# Fitting a nanobody to a maleylpyruvate isomerase domain protein

The starting design is a 116-residue nanobody set against a mycothiol-dependent maleylpyruvate isomerase metal-binding domain-containing protein from Actinomycetota. All structures and binding outcomes here come from computation, not measurement.

Target: MTSQDDYVAASIIFGQQLMELADDEWFFSTPCPEWDVRTIVAHVILGEAMFVDLLKGGVIESFTDIDVSILGPNPIATWRGTAVAAIDVASQQEVETKKYEHPLGNIDGTTIIGLRVTENLVHASDIAQACGRRIELPNELADRCLDFWAPLTDALSASDMIGDPVMPPEDASPGIRLLCLMGREINFLP

Starting nanobody: QVQLQESGGGLVQAGGSLRLSCAASGNISIIAAMGWYRQAPGKEREFVAGIGKRRTQYADSVKGRFTISRDNAKNTVYLQMNSLKPEDTAVYYCAALNRNTGELYWGQGTQVTVSS

Numbering is sequential along each chain, with no antibody scheme; every residue named above 116 is the target's.

The nanobody sits along a target loop. Its CDR2 residues R54 and R55 engage D164, while A33, Y37, F47 and Q57 gather around M167, and framework R45 pairs with E170. CDR3 covers P168 and reaches the target's helices at A150, T153, R177 and L181. This design is the first incumbent, the best so far.

## 1. Across CDR2

What does G50->Y/R54->E/Q57->F do? Predicted affinity is far lower, and no reliable pose emerges. E54 would face the acidic target D164, F57 cannot keep glutamine's hydrogen bond to the M167 backbone, and Y50 may crowd M167. Any of these could contribute.

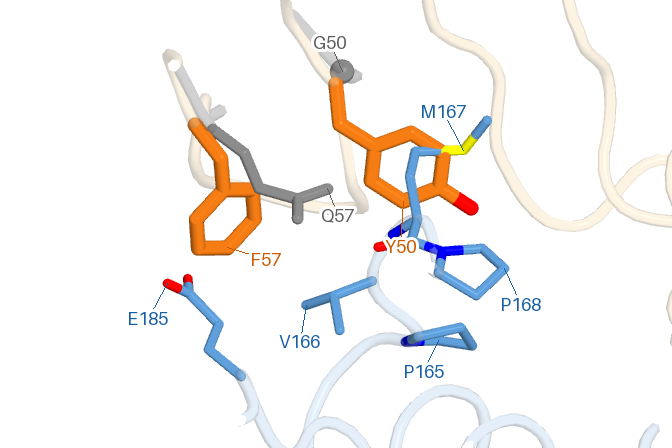
Q57->F and G50->Y laid onto the incumbent's pose, with old side chains gray, new ones orange and target residues, including V166 and M167, blue. Throughout, dashed lines are the polar contacts of just the one model drawn; the description keeps to bonds found in a majority of the models.

## 2. Positions 33, 99 and 104

How does A33->T/R99->L/L104->V fare? It is predicted to destabilize the complex greatly. T33 adds a hydrogen bond to the target's P165 backbone, L99 still rests on T153, and V104 reaches M167. Losses elsewhere may outweigh this: L97 leaves L181, W106 leaves E170, and E103 loses its salt bridge to R177.

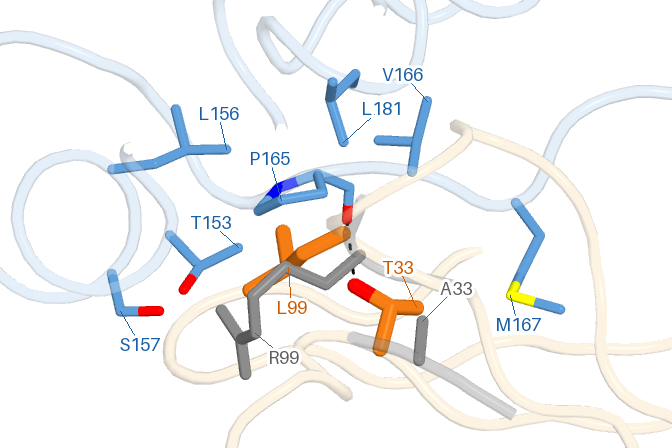
R99->L and A33->T with target T153, P165 and M167.

## 3. Positions 33, 99 and 100

What follows from A33->M/R99->S/N100->Y? Predicted affinity is about the same, so the incumbent stays. M33 spreads over target P165, V166 and M167, and Y100 trades a hydrogen bond to T153 for packing. However, the short S99 nearly lets go of T153, and L97 loses L181. Gains and losses may cancel.

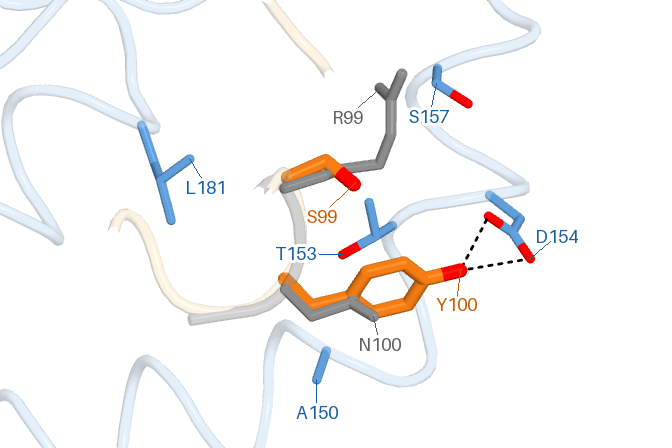
N100->Y and R99->S with target A150 and T153.

## 4. Positions 53, 54 and 98

And K53->Y/R54->Y/N98->L? This variant has much lower predicted affinity and cannot be placed with confidence. K53 and N98 only graze the target, whereas R54 forms a salt bridge with D164. Removing positive charge beside that aspartate is a plausible cause.

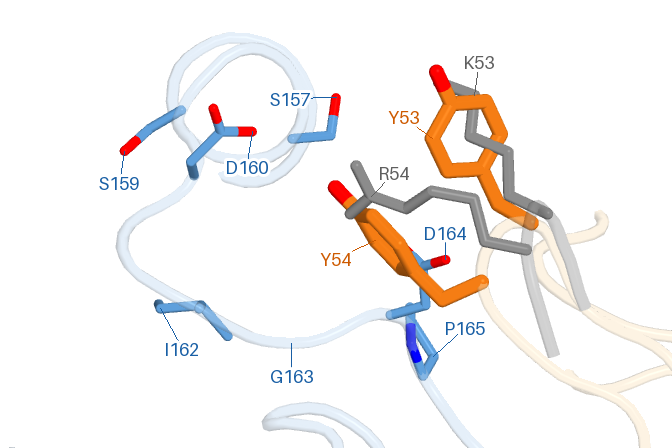
R54->Y and K53->Y laid onto the incumbent's pose near target D160 and D164.

## 5. Positions 32, 57 and 101

What happens with A32->S/Q57->N/T101->N? Predicted affinity is lower. N57, a carbon shorter than glutamine, hydrogen-bonds to target E185 and gives up V166 and M167. S32 slips away from P165, and R54 loses its D164 salt bridge. Since N101 keeps its backbone bond to R177, the cost probably lies along the target loop.

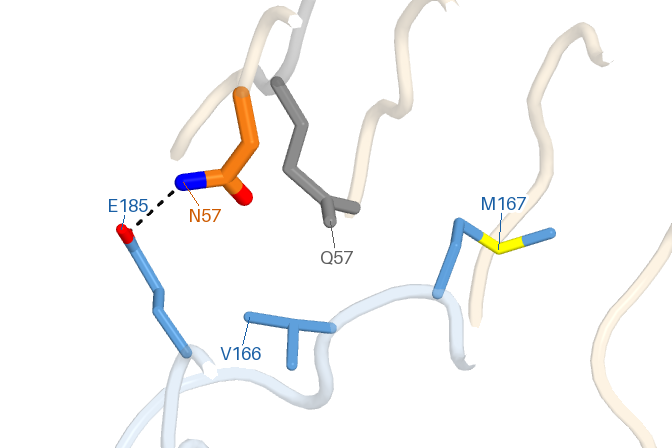
Q57->N with target V166, M167 and E185.

## 6. Along CDR3

How does the complex respond to L97->V/G102->S/E103->P? The mutations are predicted to destabilize it severely, leaving no trustworthy pose. Valine may fall short of target P168 and L181, which leucine reaches. Proline cannot pair with R177, and introducing it while replacing a flexible glycine may reshape CDR3.

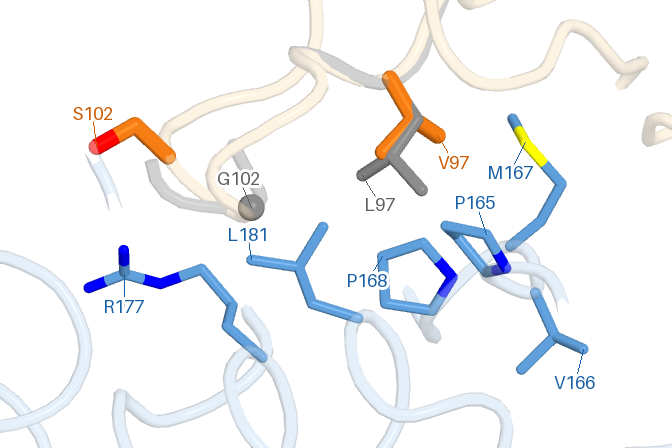
L97->V and G102->S laid onto the incumbent's pose near target P168, R177 and L181.

## 7. Positions 33, 101 and 104

Where does A33->K/T101->L/L104->E lead? To far lower predicted affinity, with the pose unresolved. In the incumbent, A33 and L104 lie against the target's nonpolar M167 and P168. Charged replacements would probably shed water there without finding a partner.

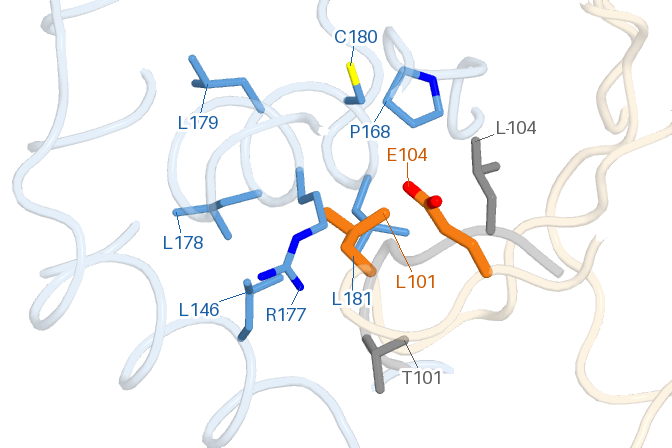
T101->L and L104->E laid onto the incumbent's pose near target P168 and R177.

## 8. Positions 53, 101 and 103

What about K53->R/T101->N/E103->Q? Predicted affinity is higher, and all three mutations carry forward in a new incumbent.

Where K53 only brushes target D164, R53 bonds to it through its own backbone, forms a salt bridge with D160 and hydrogen-bonds to the S157 backbone. Arginine's broad, charged tip may suit this acidic patch. N101 keeps the backbone bond to R177, and Q103 stays against R177 without the salt bridge. Elsewhere, R99 gains a salt bridge with D154. No single mutation can claim the credit.

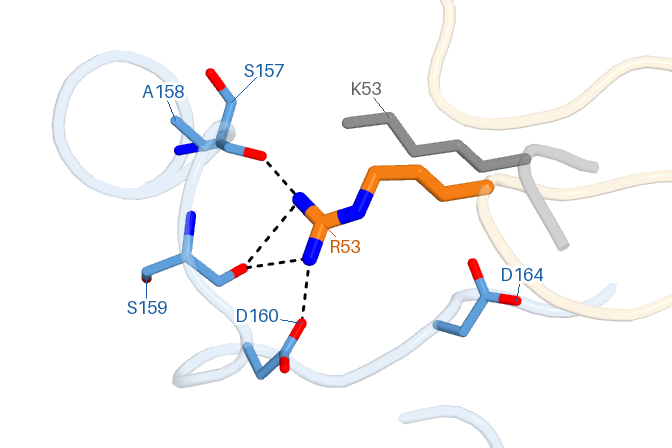
K53->R with target S157, D160 and D164.

## 9. Positions 55, 97 and 101

What does R55->Y/L97->Q/N101->T do to this incumbent? It is predicted to destabilize the complex greatly. The pose shifts, and Y55 exchanges arginine's bonds with target D164 and G183 for contacts with V166 and M167. Q97 retains leucine's packing and bonds to the V166 backbone, while T101 still holds R177. The lost anchoring at position 55, or a polar group among nonpolar neighbors at 97, may be responsible.

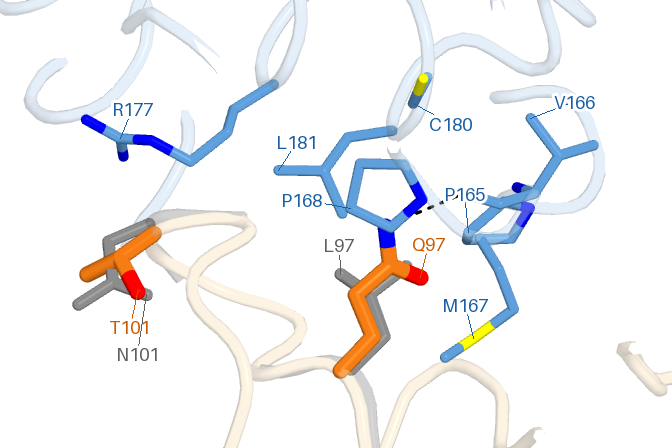
L97->Q and N101->T with target V166, R177 and L181.

## 10. Positions 35, 54 and 101

How does G35->F/R54->Y/N101->D compare? Its predicted affinity is much lower, and its placement is uncertain. Tyrosine cannot keep the salt bridge that R54 now makes with target D160, and a phenyl ring may not fit where G35 sits beside M167.

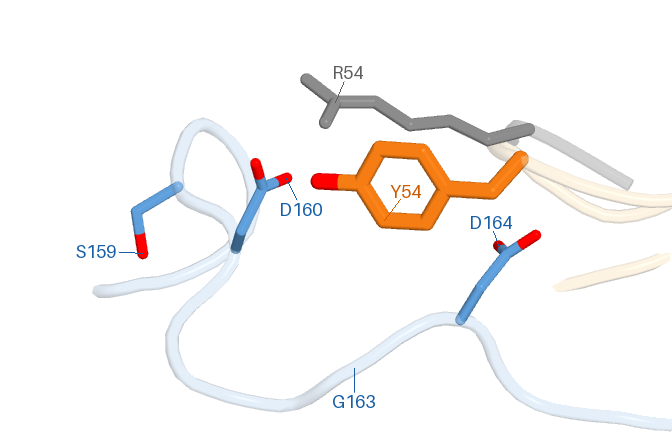
R54->Y laid onto the incumbent's pose near target D160 and D164.

## 11. CDR1 and position 57

What comes of A32->S/A33->V/Q57->N? Predicted affinity is far lower, with no dependable pose to inspect. S32 and N57 also appear in variant 5, where they loosen contact with target P165, V166 and M167. That may recur here, with the branched V33 possibly adding strain.

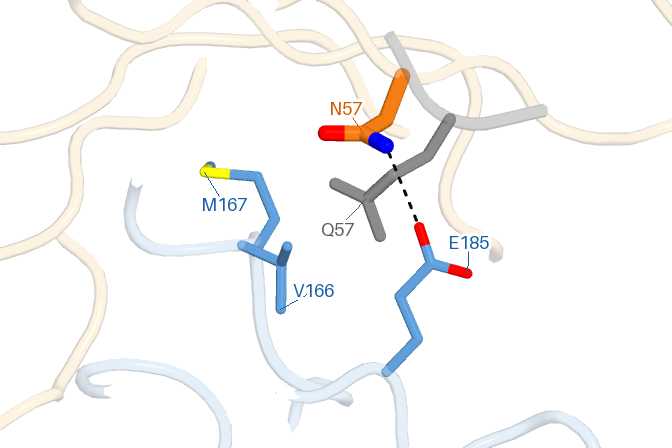
Q57->N beside target V166, M167 and E185.

## 12. Positions 53, 97 and 100

Which way does R53->L/L97->D/N100->H go? A large destabilization is predicted. L53 loses arginine's links to target S157 and D160, and H100 touches A150 instead of bonding to T153. D97 gains a salt bridge with R177 but abandons M167 and L181. The pose also shifts, pulling framework Y37 off M167, so the new charge pair seems poor compensation.

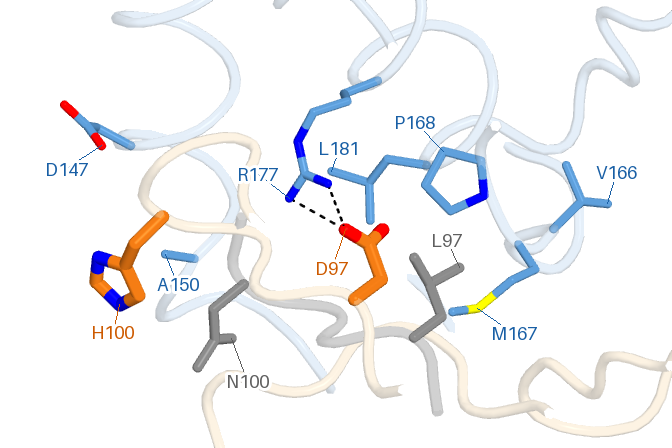
L97->D and N100->H with target A150, P168 and R177.

## 13. Positions 33, 55 and 104

What is the effect of A33->V/R55->E/L104->I? Predicted affinity is much lower. V33 gains packing along the target loop and I104 keeps P168, though L97 loses L181. The likeliest trouble is E55, which replaces hydrogen bonds to D164 and G183 with a negative charge close to the acidic D164 and E185.

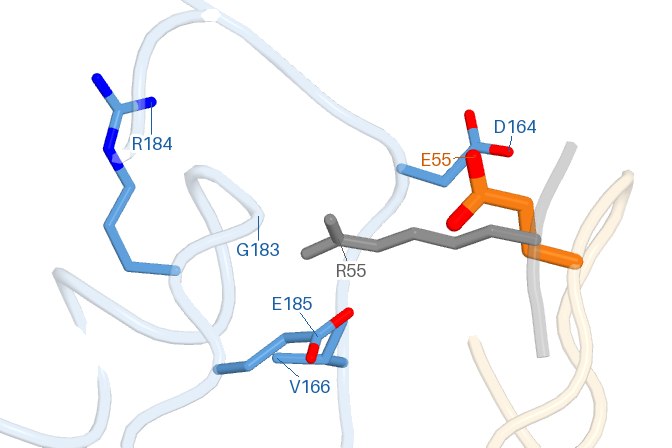
R55->E with target D164, G183 and E185.

## 14. Positions 53, 102 and 104

And R53->K/G102->K/L104->D? These mutations are predicted to destabilize the complex severely, and no convincing pose results. The starting design accommodates K53, so suspicion falls more on K102, which adds bulk and positive charge near target R177, and on D104, which sets a carboxylate against P168.

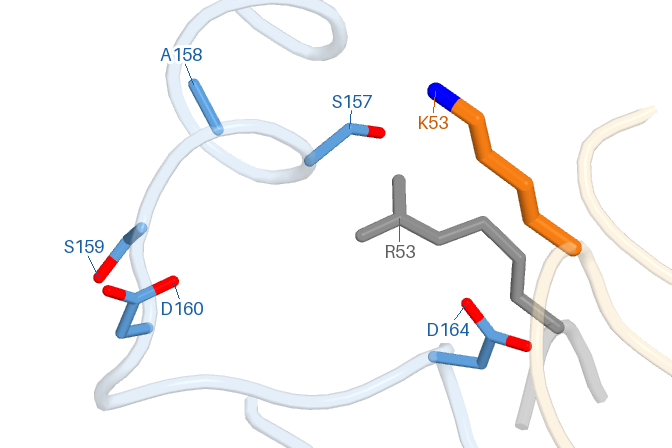
R53->K laid onto the incumbent's pose near target S157, D160 and D164.

## 15. Positions 99, 100 and 103

How does R99->I/N100->K/Q103->R turn out? It is predicted to stabilize the complex and becomes the incumbent.

I99 gives up polar links to target D154 and S157 but lies against both T153 and L156. K100 exchanges a hydrogen bond to T153 for packing there and bonds to the A150 backbone. R103 rests on R177 despite their like charges. A closer fit to the helical surface may outweigh that repulsion, though the contributions cannot be separated.

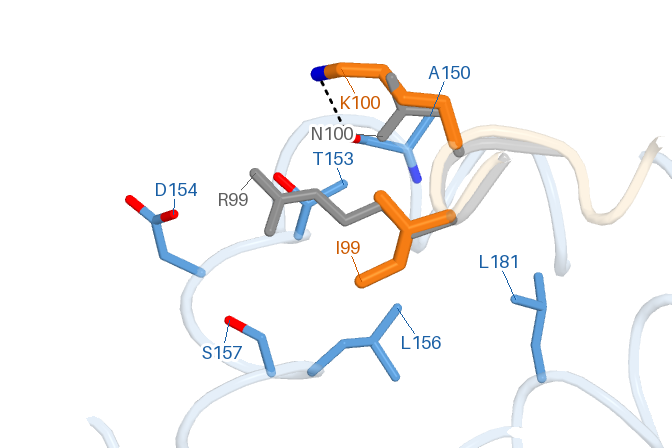
R99->I and N100->K with target A150, T153 and L156.

## 16. Positions 55, 102 and 103

What does R55->Y/G102->S/R103->E bring? Far lower predicted affinity. E103 restores the salt bridge to target R177, and S102 bonds to that residue's backbone. Y55, however, lies along the loop without arginine's hydrogen bonds to D164 and G183, while R53 loses D164, Q57 loses V166 and L97 loses L181. As in variants 9 and 13, replacing R55 is a likely cost.

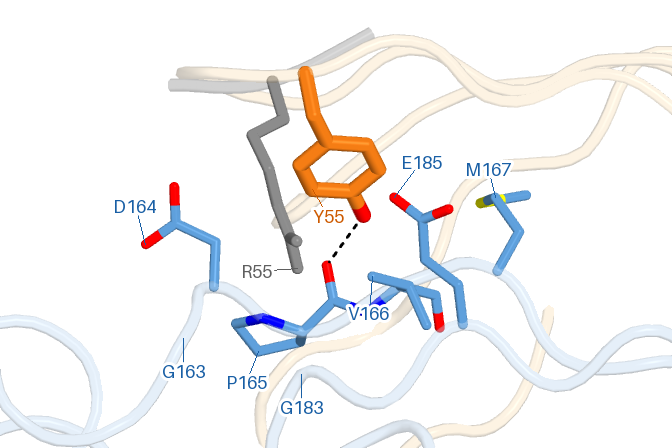
R55->Y with target D164, P165, V166 and G183.

## What this target wants

The best design overall is variant 15, which differs from the start by K53->R/R99->I/N100->K/T101->N/E103->R. Its predicted affinity is higher, and its interface is modelled with confidence.

Final nanobody: QVQLQESGGGLVQAGGSLRLSCAASGNISIIAAMGWYRQAPGKEREFVAGIGRRRTQYADSVKGRFTISRDNAKNTVYLQMNSLKPEDTAVYYCAALNIKNGRLYWGQGTQVTVSS

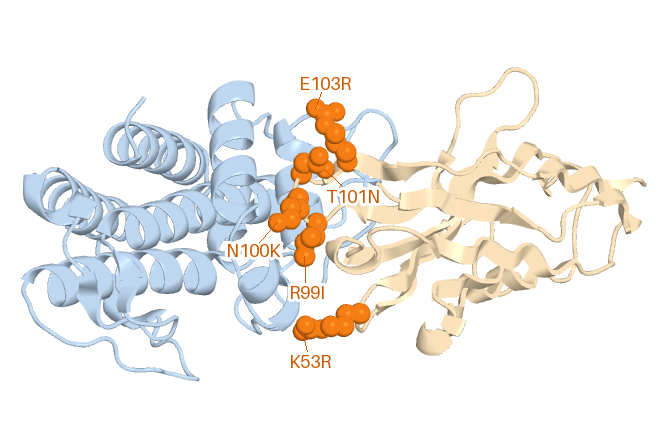
The final complex, with the target pale blue, the nanobody pale orange and side chains that differ from the start as orange spheres.

Because mutations always come in threes, lessons about single positions are inferences. Near the target's acidic D160 and D164, the predictions favor arginines at binder positions 53 to 55, whose backbones all bond to D164. Along P165 to P168, they favor a small A32, glutamine's reach at 57, and leucines at 97 and 104. Framework Y37, F47, R45 and W106 hold M167 and E170, though no variant tests them.

On the target's helices, the favored combination is a nonpolar I99 and a long K100, with the backbone at 101 bonding to R177. A salt bridge to R177 appears dispensable.

The predictions disfavor variants that replace R54, R55, Q57, L97 or L104, or enlarge the glycines at 35, 50 or 102. Every variant that introduces an acidic side chain also has far lower predicted affinity, even when that side chain finds a positive partner.